# Reading a Nanobody Interface, One Mutation at a Time

## The covered surface

The surface that this binder, a nanobody, covers on its target is mostly greasy, with polar and charged groups around it. The target is 3-hydroxyacyl-ACP dehydratase from a Cyclobacteriaceae bacterium, and the sequence used may be one domain of it.

Target sequence: MTRMLINDFFSVQEKHSDSNRIEAALILNPEHAIFTGHFPQKPVVPGVCMVQIVREMIEADRQIKLQLVLADSIKFLNVIDPNETTSINLSVQISVDEVFQYKVAATIFSGEVIYFKLSGIFSIVNG

Starting nanobody sequence: QVQLVESGGGLVQAGGSLRLSCAASGSVSSILAMGWYRQAPGKERELVAAINVSRGTTYYADSVKGRFTISRDNAKNTVYLQMNSLKPEDTAVYYCAALDRTTLQAYWGQGTQVTVSS

Predicted complex (target, then binder):
Amino acid sequence: MTRMLINDFFSVQEKHSDSNRIEAALILNPEHAIFTGHFPQKPVVPGVCMVQIVREMIEADRQIKLQLVLADSIKFLNVIDPNETTSINLSVQISVDEVFQYKVAATIFSGEVIYFKLSGIFSIVNG
Amino acid sequence: QVQLVESGGGLVQAGGSLRLSCAASGSVSSILAMGWYRQAPGKERELVAAINVSRGTTYYADSVKGRFTISRDNAKNTVYLQMNSLKPEDTAVYYCAALDRTTLQAYWGQGTQVTVSS
Repeated sequence: MTRMLINDFFSVQEKHSDSNRIEAALILNPEHAIFTGHFPQKPVVPGVCMVQIVREMIEADRQIKLQLVLADSIKFLNVIDPNETTSINLSVQISVDEVFQYKVAATIFSGEVIYFKLSGIFSIVNG
Repeated sequence: QVQLVESGGGLVQAGGSLRLSCAASGSVSSILAMGWYRQAPGKERELVAAINVSRGTTYYADSVKGRFTISRDNAKNTVYLQMNSLKPEDTAVYYCAALDRTTLQAYWGQGTQVTVSS
């Protein structure tokens, strides 16, 4: 899980962003090796992958490197079975804390189904 | 945009002191925070100290607390890092950084070498 997921585990179908928001439509790769090594009888998107998707999408959008330093809340509300759902949506709200930290609120969903919510602080670690 | 110019690096013996300066120019009114990162050979760049421009709130990495002090001259758009009780492990290139309130972009200086000999 130290490898980049973008363009491997998932791809970006559509993205709209501004200074404090990212909205994206993502396509999962249901054939990815993560699914065969993680619950091969009933594959699900691992929770750590959902956190990494959020981090990578912010990093790509802002061309920075981030580290999650505090999670105020992480909620896994519904599982994502990649064989039932390959298209998901990401909504990220970003504000800067007092010094070199992004305060992030993110939701992964499809239609009315919410899979994942994150509220936390990411630190800028490289330029 | 924002340009950052560092000065004050150099060679110093362990236990000594140095003061780094970073002057900001350009679109300085939108700067939210300024600070100092450092990068030792073979290591990732790490945040050492930072100051919020309007509130004056400061941050220090655990490894420098009590030894380093960050301050800001509002009139000159300049931040300083007073480094006391220096140790060989403080040896690094020190980079000034500024964070834009509006774009959330980070701006970086060219870096200044600090070398602490034992």

On the target, strand residues Ile94, Val96, Phe100, Tyr102 and Ile124 offer hydrophobic contact, joined by Val99 in a loop. Asp97 and Glu98 add negative charge, while Ser19, Asn20 and Arg62 add polar groups. The binder meets this surface with its three variable loops, CDR1, CDR2 and CDR3, and with part of its framework. Its residues are numbered straight along the chain shown.

All structures here are modelled, not measured. Each verdict on binding is likewise computed, from how favorably a structure prediction model rated the interface, so whether any of these designs really binds is unknown.

## CDR3 near Ile124

What does Ala106Val do, near the end of CDR3? It is predicted to improve binding by a large margin, and it is carried forward as the best design so far. In the starting design, the binder's Ala106 has no steady contact with the target. Val106 rests against the target's Ile124, and the binder's Leu104 also gains contact with Ser19. A likely reason is size: valine offers more hydrophobic surface than alanine to a hydrophobic neighbor.

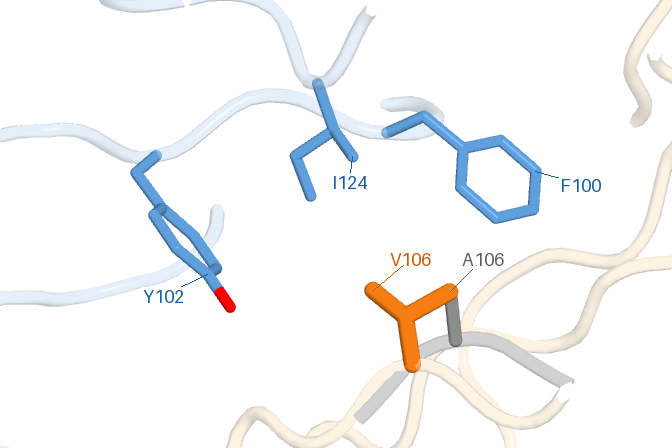
Close-up of Ala106Val, old side chain gray and new one orange, with the target's Phe100, Tyr102 and Ile124 in blue. The close-ups each come from a single predicted structure, whose polar contacts are dashed; the text goes by what most predictions agree on, which may be fewer bonds.

## CDR1 and CDR3 around Val96

How does the interface respond to Leu32Arg, in CDR1? This variant comes out far behind in the prediction, so the best design so far stays as it was. Leu32 sits against the target's Val96. Arg32 keeps that contact and its side chain adds hydrogen bonds to the backbone of Val96 and Asp97. Meanwhile, the binder's Leu104 loses its contacts with Ser19, Asn20 and Ile94. Perhaps the larger, charged side chain costs more in disturbed hydrophobic packing than its new bonds return.

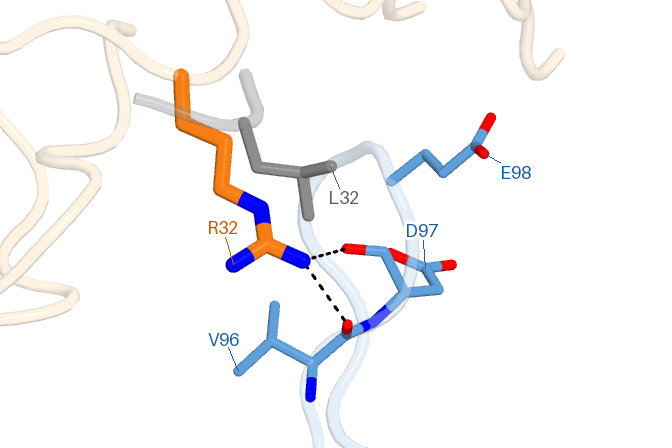
Close-up of Leu32Arg, with the target's Val96, Asp97 and Glu98.

What if Leu32Asn in CDR1 is paired with Ala97Trp in CDR3? Binding is predicted to be strongly impaired, and the pair is not kept. Before the change, Leu32 touches the target's Val96 and Ala97 lies against Phe100. The model cannot place either new side chain reliably, so the contacts offer no explanation, and the pair does not show which mutation is at fault.

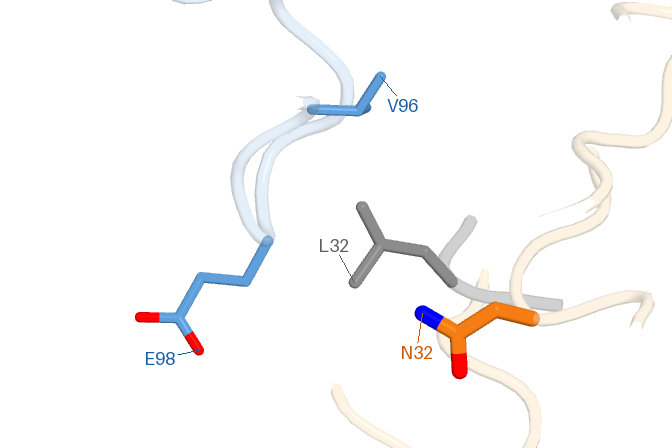
Close-up of Leu32Asn, with the target's Val96 and Glu98.

Can Ile51Val in CDR2 and Leu99Tyr in CDR3 work together? The variant falls far behind in the prediction, and the best design so far is unchanged. Residue 51 makes only slight contact with the target's Val99, before and after. Leu99 packs against Val96 and Phe100; Tyr99 keeps both, reaches Tyr102 and Ile124, and forms a hydrogen bond with Tyr102. Yet the binder's Leu104 gives up Asn20, Ile94 and Val96, gaining only Arg62. The bulkier tyrosine may be pushing Leu104 aside, though the two mutations were not separated.

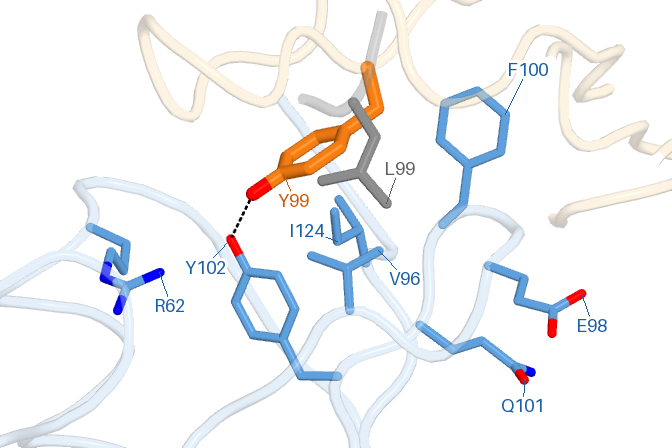
Close-up of Leu99Tyr, with the target's Arg62, Val96, Glu98, Phe100, Gln101, Tyr102 and Ile124.

What follows from Gly35Lys in CDR1 together with Leu104Met in CDR3? This pair, too, is predicted to impair binding badly, and it is set aside. Gly35 has little contact with the target, just a light touch on Phe100. Leu104 does much more: its side chain meets Ser19, Asn20, Ile94 and Val96, and its backbone hydrogen-bonds to Tyr102. Neither replacement is placed with confidence, so the cause stays open, as does the share of each mutation.

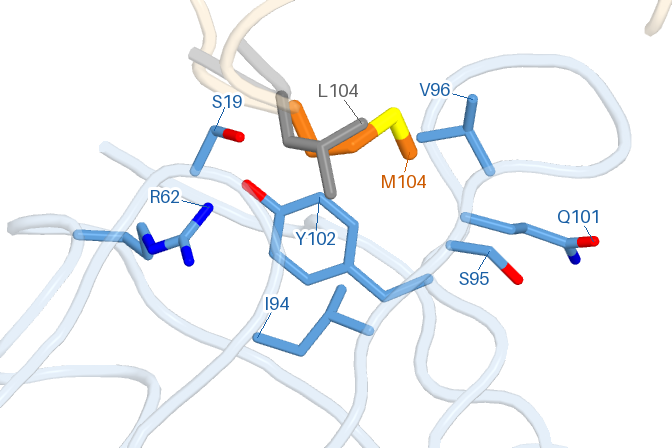
Close-up of Leu104Met, the variant laid onto the earlier design's pose, with the target's Ser19, Arg62, Ile94, Ser95, Val96, Gln101 and Tyr102.

And Leu104Tyr, this time alone? It comes out far behind in the prediction, and Leu104 stays. The new contacts look deceptively good: Tyr104 still meets the target's Asn20, Ile94 and Val96, adds Ser95, and keeps the backbone hydrogen bond to Tyr102. Only Ser19 is lost. That small change does not account for so large a drop. One possibility is that a bulky aromatic ring fits less comfortably here than leucine.

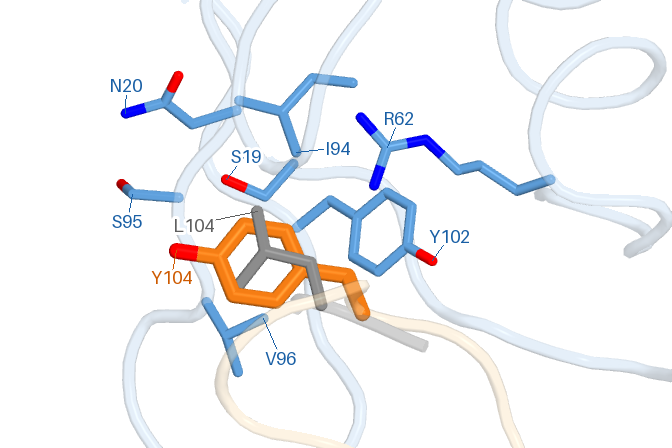
Close-up of Leu104Tyr, with the target's Ser19, Asn20, Arg62, Ile94, Ser95, Val96 and Tyr102.

Does Leu32Lys, back in CDR1, suit a site with Asp97 and Glu98 close by? Lysine at this position is predicted to impair binding by a wide margin, and the best design so far is kept. Leu32's packing against the target's Val96 gives way to light touches on Val96, Asp97 and Glu98. The binder's Asn52 and Arg55 gain contacts with Glu98, but Leu104 loses Ser19 and Asn20, and Tyr37 loses Val125. Opposite charges nearby apparently do not make up for the weakened hydrophobic contact in this design.

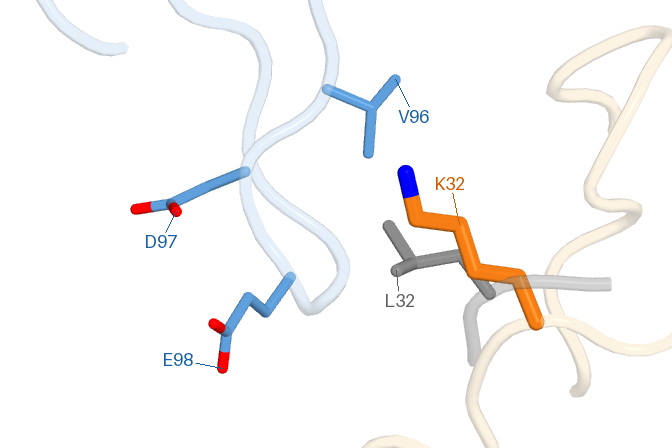
Close-up of Leu32Lys, with the target's Val96, Asp97 and Glu98.

What about Leu32Ile, which changes the shape but not the hydrophobic character? The prediction puts it level with the best design so far, which therefore stays in place. Ile32 touches the target's Val96 more lightly than Leu32 does. The similar size and greasiness of the two side chains may explain why so little changes.

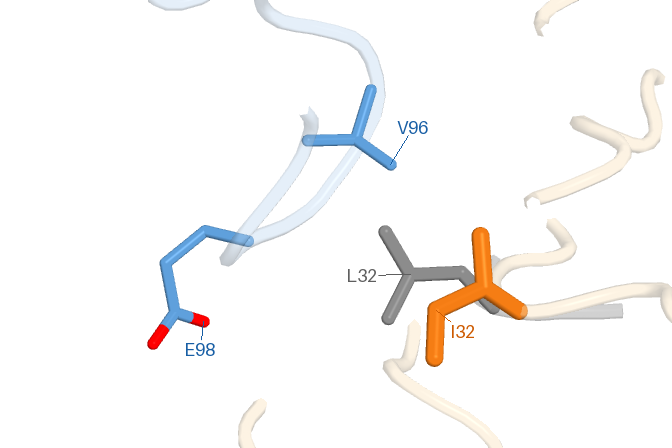
Close-up of Leu32Ile, with the target's Val96 and Glu98.

Does the same swap, Leu99Ile, matter in CDR3? Again the prediction shows no real difference, and Leu99 is retained. Ile99 holds both of the earlier contacts, with the target's Val96 and Phe100. Around it, the binder's Asn52 gains a side-chain hydrogen bond to the backbone of Glu98, while Leu104 loses Ser19. Preserved hydrophobic contact is the likely reason for the tie.

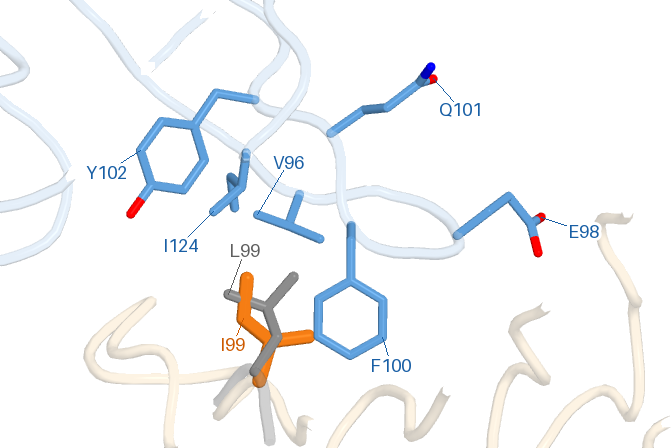
Close-up of Leu99Ile, with the target's Val96, Glu98, Phe100, Gln101, Tyr102 and Ile124.

What does Ala98Val do, one residue earlier in CDR3? Predicted binding is about the same, and the mutation is not carried forward. Both alanine and valine only graze the target's Phe100. With so little contact in either case, the extra bulk probably has little to act on.

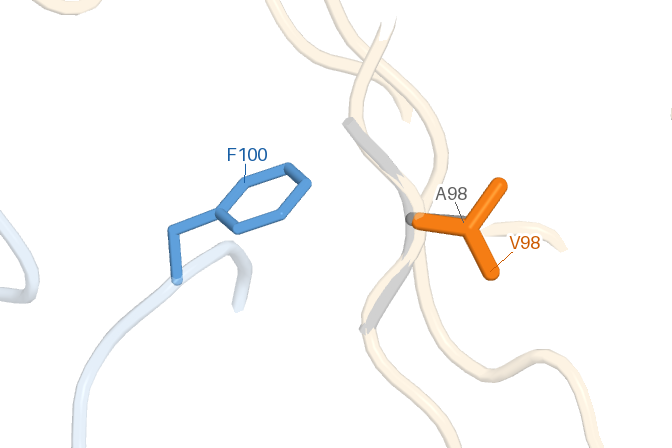
Close-up of Ala98Val, with the target's Phe100.

## CDR1 and CDR2 around Glu98, Val99 and Phe100

How does Ala33Ile, in CDR1, fare? It comes out clearly ahead in the prediction and becomes the best design so far, now carrying both Ile33 and Val106. Ala33 touches the target's Val99; Ile33 covers Glu98, Val99 and Phe100. Elsewhere, the binder's Arg45 gains a hydrogen bond to Asn126, and Asn52 gains one to Glu98. Some contacts fade, including Leu32 with Val96 and Ala50 with Val99. The larger hydrophobic side chain probably gains more than those losses cost.

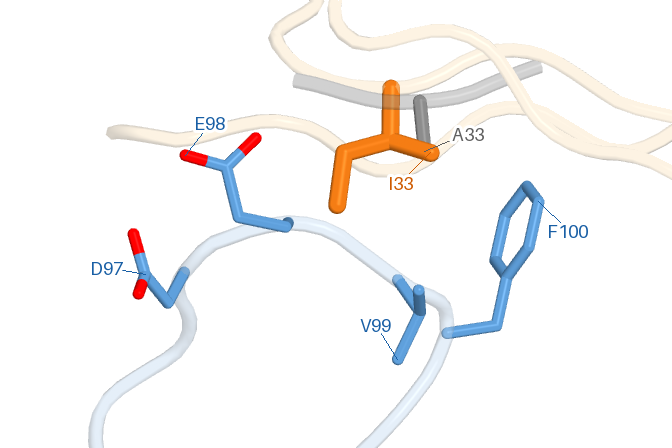
Close-up of Ala33Ile, with the target's Asp97, Glu98, Val99 and Phe100.

Would Ala50Val, in CDR2, add useful bulk in the same way? Binding is predicted to be greatly impaired, and Ala50 remains. That alanine sits against the target's Phe100. The model gives no dependable position for Val50, so there are no contacts to explain the result; limited room for a larger side chain is one possibility.

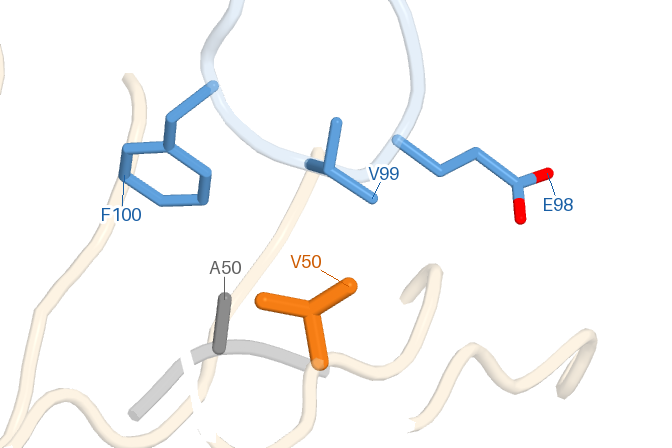
Close-up of Ala50Val, with the target's Glu98, Val99 and Phe100.

What does Ile33Ser do at the CDR1 position just described? It falls behind in the prediction, by a plain margin rather than a vast one, and Ile33 stays. Contact with the target's Glu98, Val99 and Phe100 shrinks to a slight touch on Phe100. The small, polar serine likely gives up hydrophobic contact without gaining anything in exchange here.

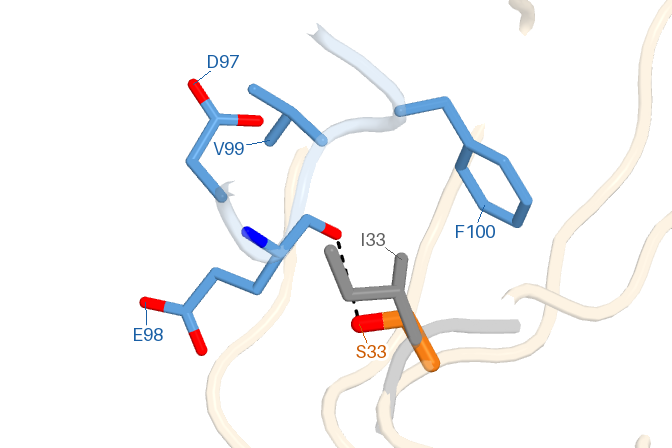
Close-up of Ile33Ser, with the target's Asp97, Glu98, Val99 and Phe100.

And Ala50Tyr, which places an aromatic side chain in CDR2? The variant lands far behind in the prediction, and the best design so far is unchanged. Ala50's contact with the target's Phe100 is replaced by a side chain with no reliable modelled position. The contacts cannot say why, though tyrosine's much greater size may be hard to fit.

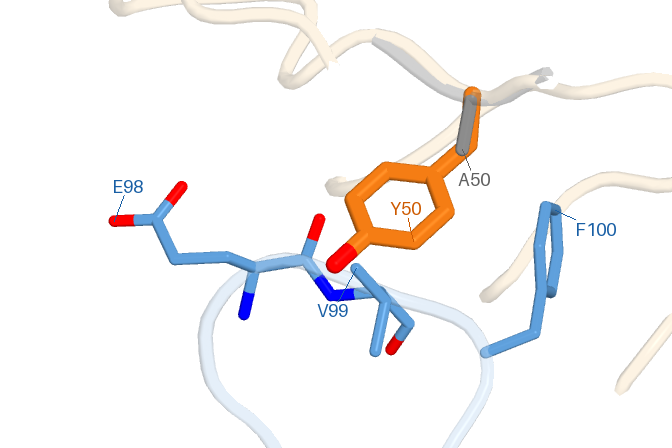
Close-up of Ala50Tyr, the variant laid onto the earlier design's pose, with the target's Glu98, Val99 and Phe100.

What happens when Leu32Lys and Ile33Ser are made together in CDR1? The pair is predicted to improve binding clearly, and it replaces the best design so far. Lys32 lightly touches the target's Val96, Asp97 and Glu98, where Leu32 grazed only the first two. Ser33 gives up Val99 and Phe100 but packs against Glu98, and its side chain hydrogen-bonds to that residue's backbone. Nearby, the binder's Arg45 gains a backbone-to-backbone hydrogen bond with Val125, and Leu47 gains Val99, while Tyr37 loses its bond to the backbone of Ile124. Two polar side chains may suit this polar, acidic edge as a pair. Ser33 beside Leu32 falls behind, and so does Lys32 beside Ala33, so neither deserves the credit alone.

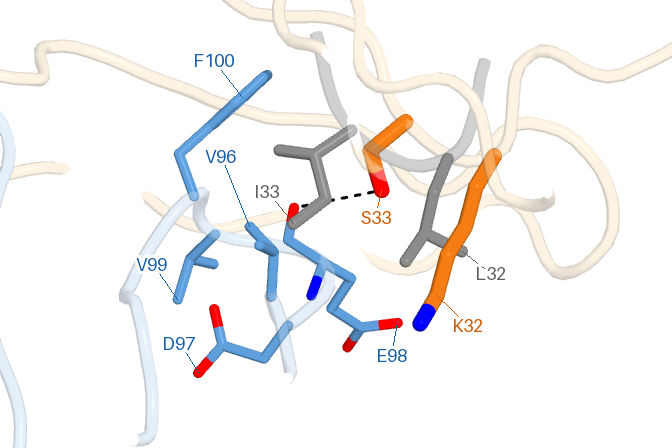
Close-up of Ile33Ser and Leu32Lys, with the target's Val96, Asp97, Glu98, Val99 and Phe100.

## The whole interface

The overall best design carries Leu32Lys, Ala33Ser and Ala106Val relative to the start, and is predicted to bind far better than it. The model is moderately confident in this interface.

Final nanobody sequence: QVQLVESGGGLVQAGGSLRLSCAASGSVSSIKSMGWYRQAPGKERELVAAINVSRGTTYYADSVKGRFTISRDNAKNTVYLQMNSLKPEDTAVYYCAALDRTTLQVYWGQGTQVTVSS

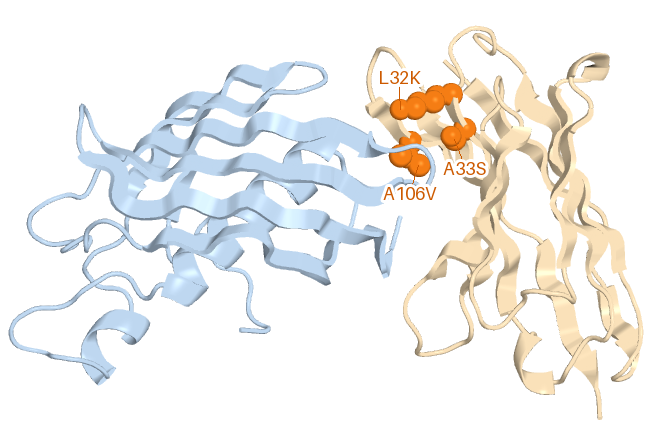
The whole final complex, target pale blue and binder pale orange, with the side chains that differ from the start shown as orange spheres.

## What this target wants from a binder

The predictions favor a hydrophobic core made largely by CDR3. Position 106 calls for valine over alanine, against the target's Ile124 and Phe100. Position 99 accepts leucine or isoleucine against Val96 and Phe100; tyrosine looks risky, though it was tried only alongside Ile51Val. Position 104 favors leucine and disfavors tyrosine, even when most contacts survive. Methionine there is unresolved, because it came with Gly35Lys.

Small side chains matter too. Ala50 is best left alone, since both valine and tyrosine fall far behind. Ala97 contacts Phe100, but tryptophan there was tested only with Leu32Asn, so its own effect is unknown. Position 98 tolerates valine without benefit.

Positions 32 and 33 should be chosen together. With Ala33, leucine or isoleucine at 32 is favored over lysine or arginine. With Leu32, isoleucine at 33 is favored over alanine or serine. Yet Lys32 with Ser33, facing Asp97 and Glu98, is predicted to beat Leu32 with Ile33. The framework residues Tyr37, Arg45, Leu47 and Trp108 also contact the target, but none was varied, so keeping them is a cautious choice rather than a tested one.

Above all, be wary of adding bulk or counting contacts alone: several variants here gain contacts and still come out behind.